The target is a RidA family protein from Enterobacteriaceae, and the sequence used here may be a single domain of it. The site addressed by the binder, a nanobody, combines helical surface with neighbouring loops.

Target sequence: MTREVLPAPLPDPAQPFSWITRGAGLLFTGHGPVRADGTLETGSSEKQIALTLSNLRDTLQAAGSNCDRVLQMTVWLCRVEDVPLLDRLYRQFFSAPWPNRATVIVERLVADGMNIEIAATALAGEQ

Starting nanobody: EVQLVESGGGLVQAGGSLRLSCAASGFTVSSANMTWYRQAPGKEREWVAAIYWNGRTYYADSVKGRFTISRDNSKNTVYLQMNSLKPEDTAVYYCNVFAEDPDGLYANYWGQGTQVTVSS

Residues are numbered sequentially along each chain, without an antibody numbering scheme. All structures and outcomes described here are model predictions, and none comes from an experiment. Each variant is made from, and compared with, the best design so far, called the template.

## Leucine at 56

With leucine in place of Arg56, in CDR2, the modelled interface deteriorates. The arginine donates a hydrogen bond to the backbone of target Ala8, which leucine's hydrocarbon side chain cannot do. That loss may matter, although the variant has no reliable pose to inspect.

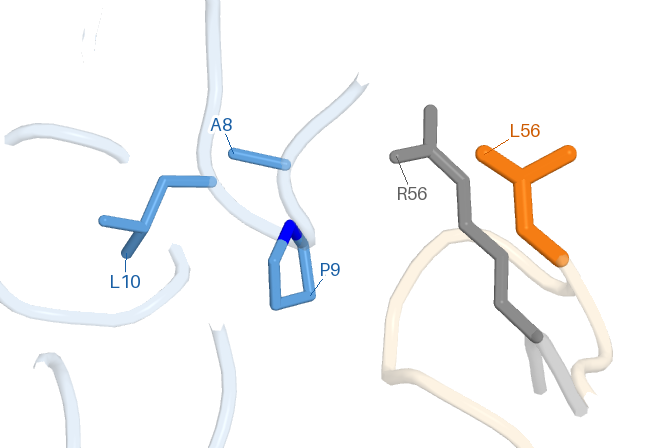
Leucine (orange) in place of Arg56 (gray), beside target Ala8, Pro9 and Leu10 (blue). These views use one predicted model apiece and draw its polar contacts as dashes; a bond that most other predictions lack is treated as absent in the text.

## Phenylalanine at 53

Phenylalanine in place of Trp53, also in CDR2, is predicted to destabilize the complex. Tryptophan rests against target Ala36, and the variant cannot be placed with confidence. Perhaps a single ring covers this loop less well than the larger indole.

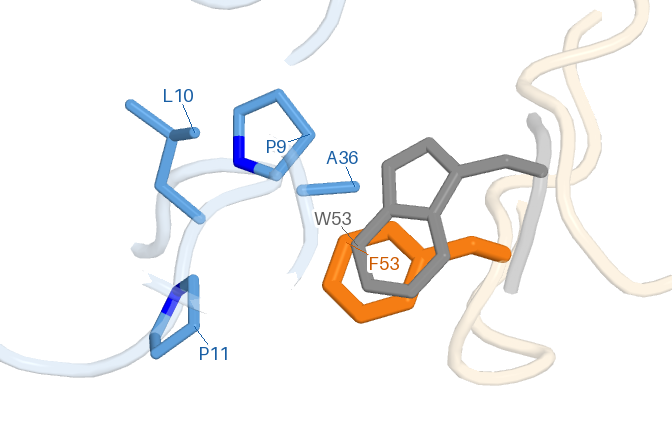
Phenylalanine in place of Trp53, near target Pro9, Pro11 and Ala36.

## Glutamate at 106

The predicted effect of glutamate in place of Tyr106, in CDR3, is negative. Tyrosine lies against target Lys47 and Ala50 while its backbone hydrogen-bonds to target Glu46. No dependable pose emerges, but removing a ring and putting negative charge near Glu46 are both plausible costs.

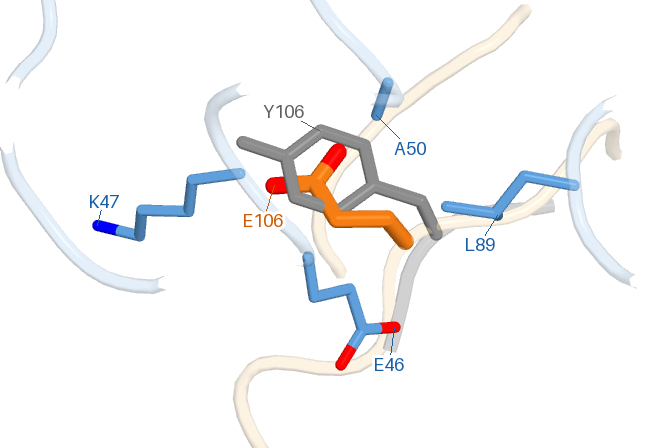
Glutamate in place of Tyr106, with target Glu46, Lys47 and Ala50.

## Valine at 52, arginine at 106

This variant has valine in place of Tyr52, in CDR2, and arginine in place of Tyr106, and it is predicted to bind worse. Tyr52 contacts target Pro9 and Asp58 and hydrogen-bonds to the Asp58 backbone. Two interface rings disappear together and the pose becomes uncertain, so neither mutation can be blamed individually.

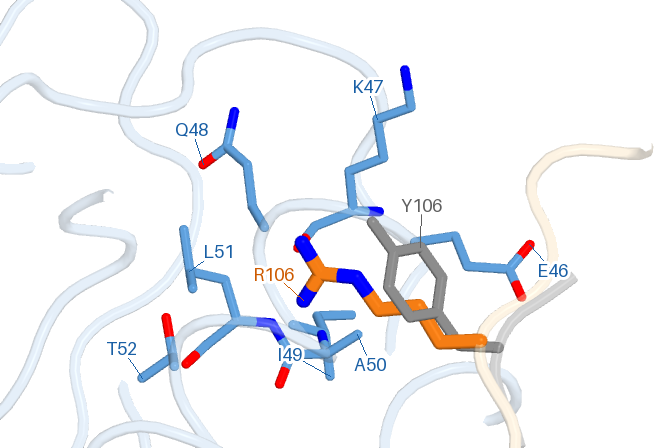
Arginine in place of Tyr106, laid onto the template's pose near target Glu46, Lys47 and Ala50.

## Lysine at 56

Lysine in place of Arg56 makes the modelled interaction weaker, again without a trustworthy pose. Lysine keeps the positive charge, so charge alone seems insufficient. Taken with the leucine result, this suggests that arginine's reach and flat guanidinium group suit the backbone of target Ala8.

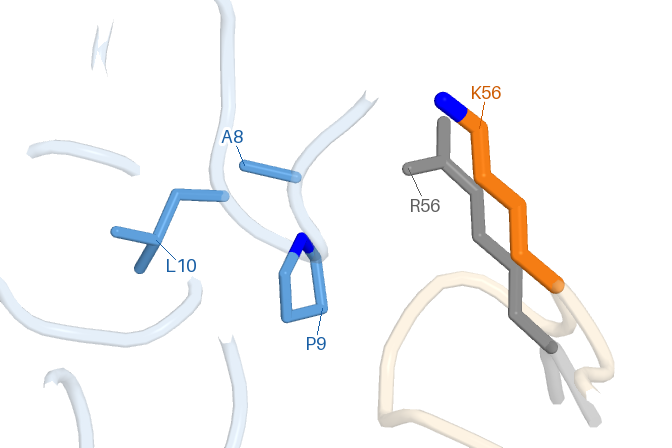
Lysine in place of Arg56, beside target Ala8, Pro9 and Leu10.

## Phenylalanine at 52

With phenylalanine in place of Tyr52, the modelled interface improves greatly. The ring still sits against target Pro9 and Asp58, but the hydrogen bond to the Asp58 backbone is gone. Elsewhere, the binder's framework Trp47 gains contact with target Ser65 and Asn66, and binder Tyr58 with target Gln61, while binder Tyr37 loses its hydrogen bond to Gln61.

Removing the hydroxyl may let this face of the nanobody settle more closely. A hydrogen bond is not automatically worth keeping, since its partners must give up water and hold a restrictive geometry. This variant becomes the template.

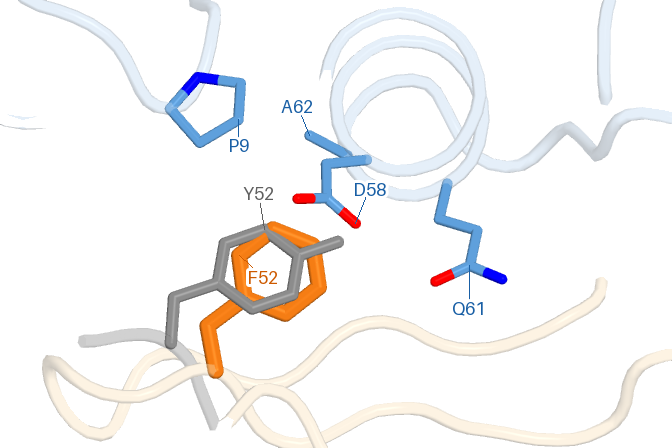
Phenylalanine in place of Tyr52, with target Pro9, Asp58, Gln61 and Ala62.

## Glutamate at 108

Glutamate in place of Asn108, in CDR3, is predicted to destabilize the complex severely. Asparagine hydrogen-bonds to target Arg57 and Gln92, with backbone atoms involved in the links to Gln92. Glutamate forms a salt bridge with Arg57 but loses Gln92. The pose shifts, and the packing just gained by binder Trp47 and Tyr58 disappears. The charge pair and some new contacts elsewhere apparently cannot compensate.

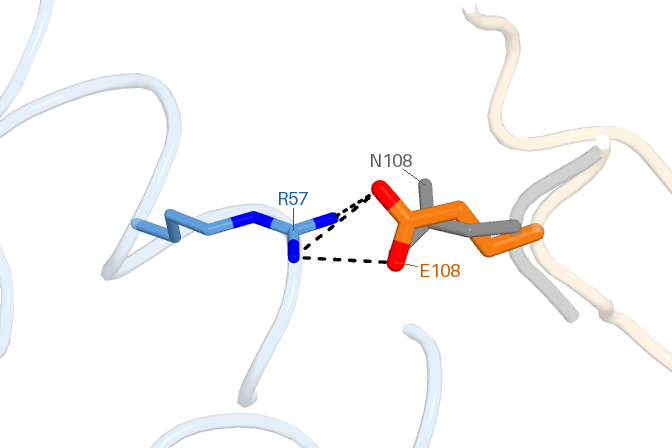
Glutamate in place of Asn108 beside target Arg57, with the old binder laid onto the new pose.

## Tryptophan at 96

The modelled interaction gets much weaker with tryptophan in place of Asn96, at the base of CDR3. Asparagine only grazes target Arg57, and the variant has no convincing pose. A bulky indole may crowd the interface or disturb the loop.

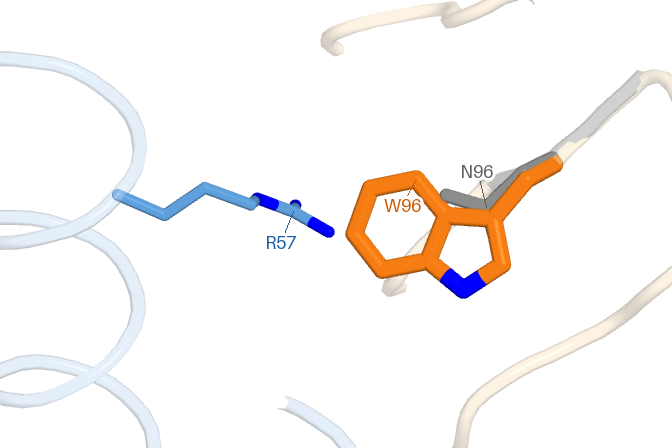
Tryptophan in place of Asn96, laid onto the template's pose near target Arg57.

## Valine at 107

Valine in place of Ala107, in CDR3, has a positive predicted effect. Both residues merely brush target Gln92, so the contacts do not explain the gain. One possibility is that branched valine steadies the backbone between binder Tyr106 and Asn108. The mutation joins Phe52 in the template.

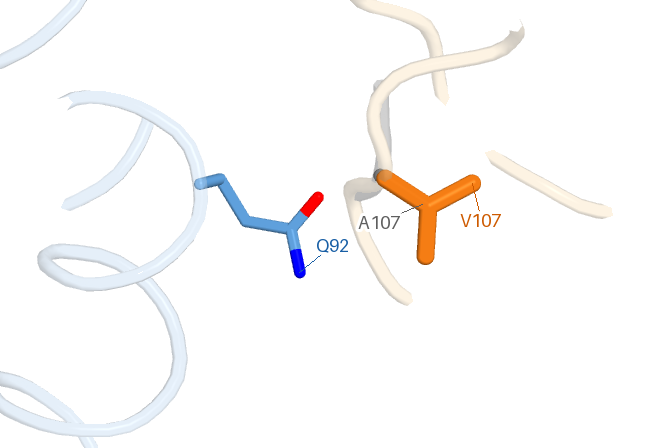
Valine in place of Ala107, near target Gln92.

## Serine at 53

With serine in place of Trp53, the nanobody is predicted to bind worse. The packing against target Ala36 vanishes, and serine finds no lasting partner. As with phenylalanine, the likely problem is too little side chain to cover that loop.

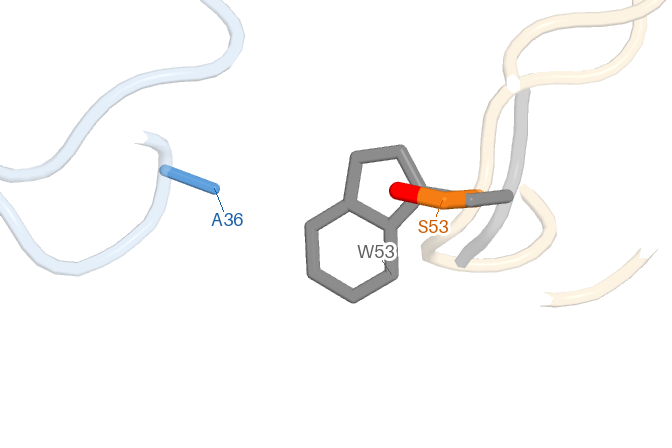
Serine in place of Trp53, near target Ala36.

## Asparagine at 58

Asparagine in place of Tyr58, in CDR2, makes the modelled interface deteriorate sharply. Tyrosine lies across target Gln61 and Ala62. Asparagine still touches Ala62 and adds a hydrogen bond to its backbone, but gives up Gln61. The pose moves, forming some new contacts while separating binder Asp61 from target Gly125, binder Phe98 from target Gln92, and the backbone of binder Tyr106 from target Glu46. The ring may help position the whole nanobody.

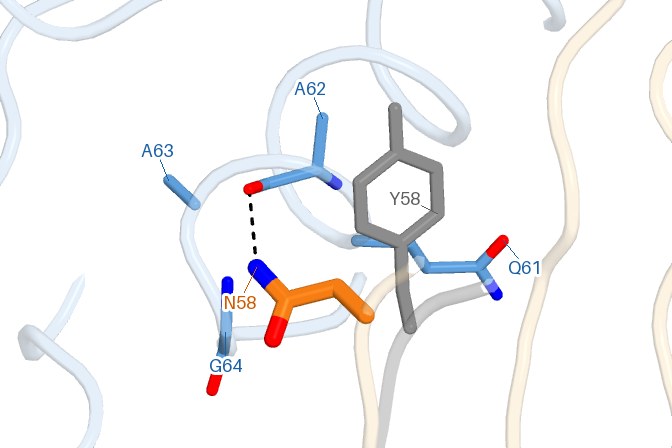
Asparagine in place of Tyr58, with target Gln61, Ala62 and Gly64.

## Serine at 35, histidine at 106

Serine in place of Thr35, in CDR1, together with histidine in place of Tyr106, is predicted to stabilize the complex. Position 35 makes only glancing contact with target Gln61, before and after. Histidine retains the backbone hydrogen bond to target Glu46 and the packing on target Ala50. It no longer lies against Glu46 and Lys47, but adds a side-chain hydrogen bond to Glu46.

A compact ring that can donate to a carboxylate seems a good match, although the two mutations are not tested separately. Both enter the template.

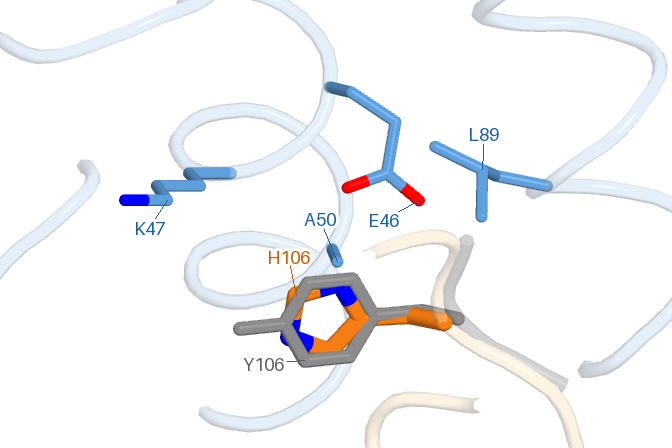
Histidine in place of Tyr106, with target Glu46, Lys47 and Ala50.

## Leucine at 98

The predicted effect of leucine in place of Phe98, in CDR3, is strongly negative. Phenylalanine nestles against target Ala50, Gln92 and Phe93, whereas leucine holds no stable contact. The pose shifts, binder His106 loses its hydrogen bonds to target Glu46, and the backbone of binder Asn108 lets go of Gln92. Hydrophobicity alone seems inadequate: the ring probably anchors the loop.

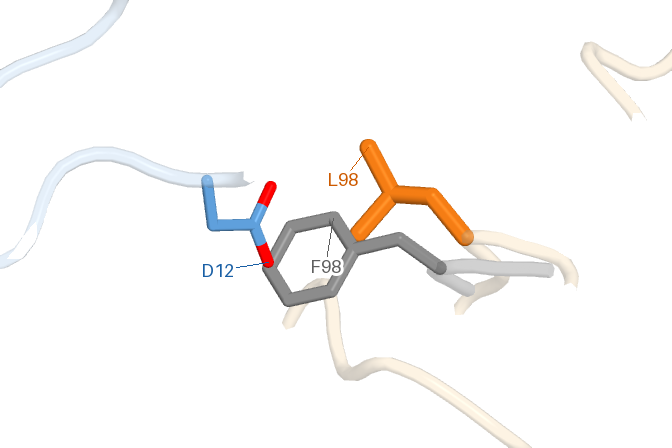
Leucine in place of Phe98 with target Asp12, the old binder laid onto the new pose.

## Tryptophan at 58

Tryptophan in place of Tyr58 is predicted to bind far worse. The larger ring keeps target Ala62 but trades target Gln61 for Pro7. Binder Trp47 loses target Ser65, and binder Tyr37 regains its hydrogen bond to Gln61, partly reversing the changes that came with Phe52. This position appears to need a particular ring size and shape.

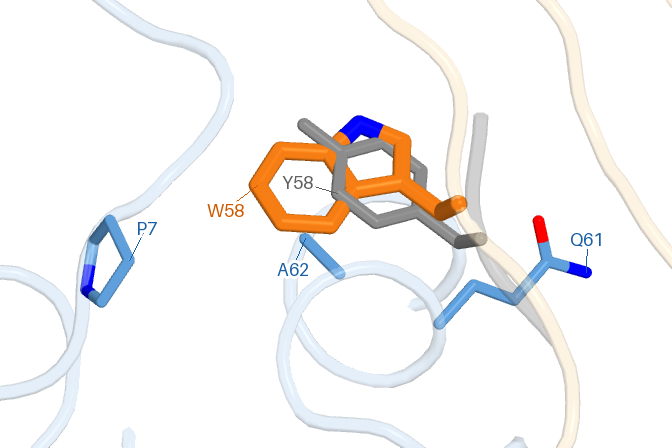
Tryptophan in place of Tyr58, with target Pro7, Gln61 and Ala62.

## Tyrosine at 35, glutamate at 98

With tyrosine in place of Ser35 and glutamate in place of Phe98, the modelled interaction gets far weaker, and no credible pose is found. Tyrosine adds bulk where serine scarcely reaches target Gln61, while glutamate brings charge to the largely nonpolar patch at target Ala50 and Phe93. Either could be responsible, though the leucine variant already points to the importance of Phe98.

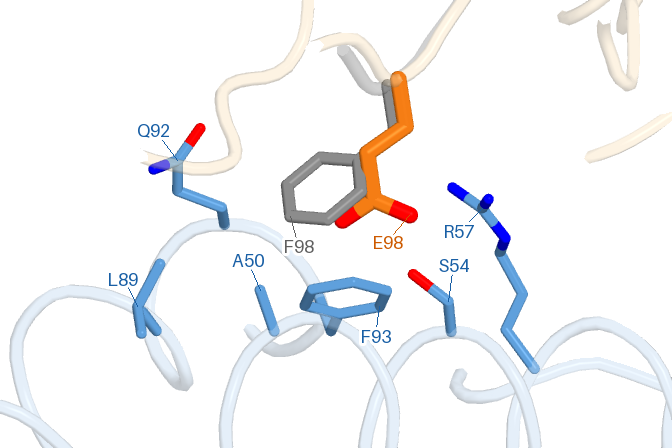
Glutamate in place of Phe98, laid onto the template's pose near target Ala50, Gln92 and Phe93.

## Asparagine at 58, with Ser35 and His106

On the updated template, asparagine in place of Tyr58 is predicted to destabilize the complex greatly. It again hydrogen-bonds to the backbone of target Ala62, but now packs against neither Ala62 nor Gln61. Binder Ser35 and Tyr37 gain hydrogen bonds to target Gln61, and binder Asn33 gains packing on target Asp58. These additions apparently cannot replace the ring.

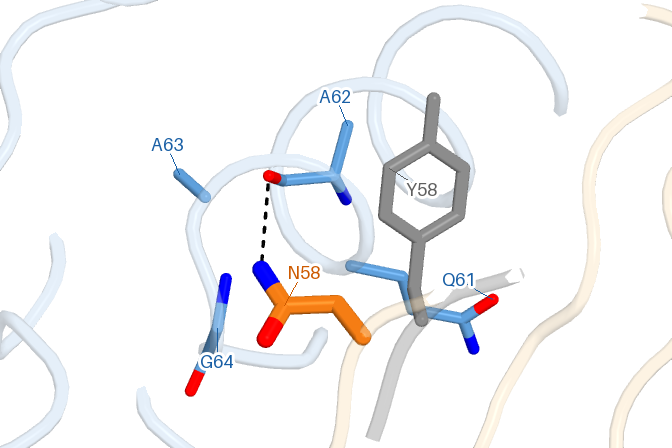
Asparagine in place of Tyr58, beside target Gln61, Ala62 and Gly64.

## What the target wants

The best design carries Ser35, Phe52, His106 and Val107. It has a confidently modelled interface and is predicted to bind far better than the starting nanobody.

Final nanobody: EVQLVESGGGLVQAGGSLRLSCAASGFTVSSANMSWYRQAPGKEREWVAAIFWNGRTYYADSVKGRFTISRDNSKNTVYLQMNSLKPEDTAVYYCNVFAEDPDGLHVNYWGQGTQVTVSS

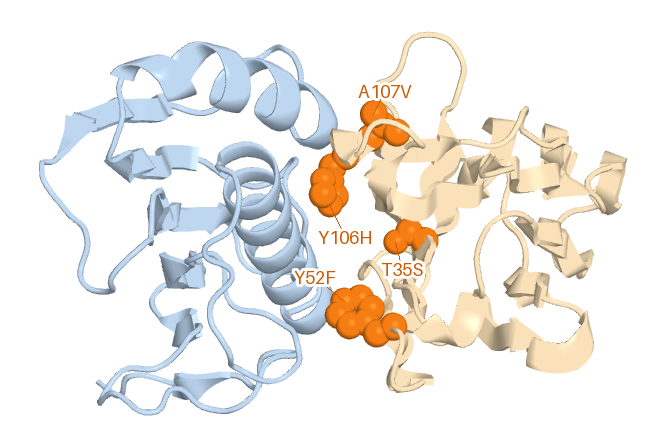
The final complex, with the target pale blue, the binder pale orange and the side chains that differ from the start as orange spheres.

The predictions favor well-fitted aromatic rings on the binder: Phe52 against target Pro9 and Asp58, Trp53 against Ala36, Tyr58 across Gln61 and Ala62, and Phe98 against Ala50, Gln92 and Phe93. Framework Trp47, never mutated here, extends the packing from target Gln61 to Asn66.

Around these rings, the favored design places hydrogen bonds from binder Asn33 to target Asp58, His106 to Glu46, Asn108 to Gln92, and Asp61 to the Glu126 backbone. The predictions also prefer valine to alanine at binder position 107, and arginine to leucine or lysine at 56, although Arg56 is not among the final contacts.

They argue against shrinking the rings at binder positions 53, 58 and 98, against tryptophan at 58 or 96, and against glutamate at 106 or 108. On this surface, a new hydrogen bond or salt bridge is not expected to repay the loss of well-fitted packing.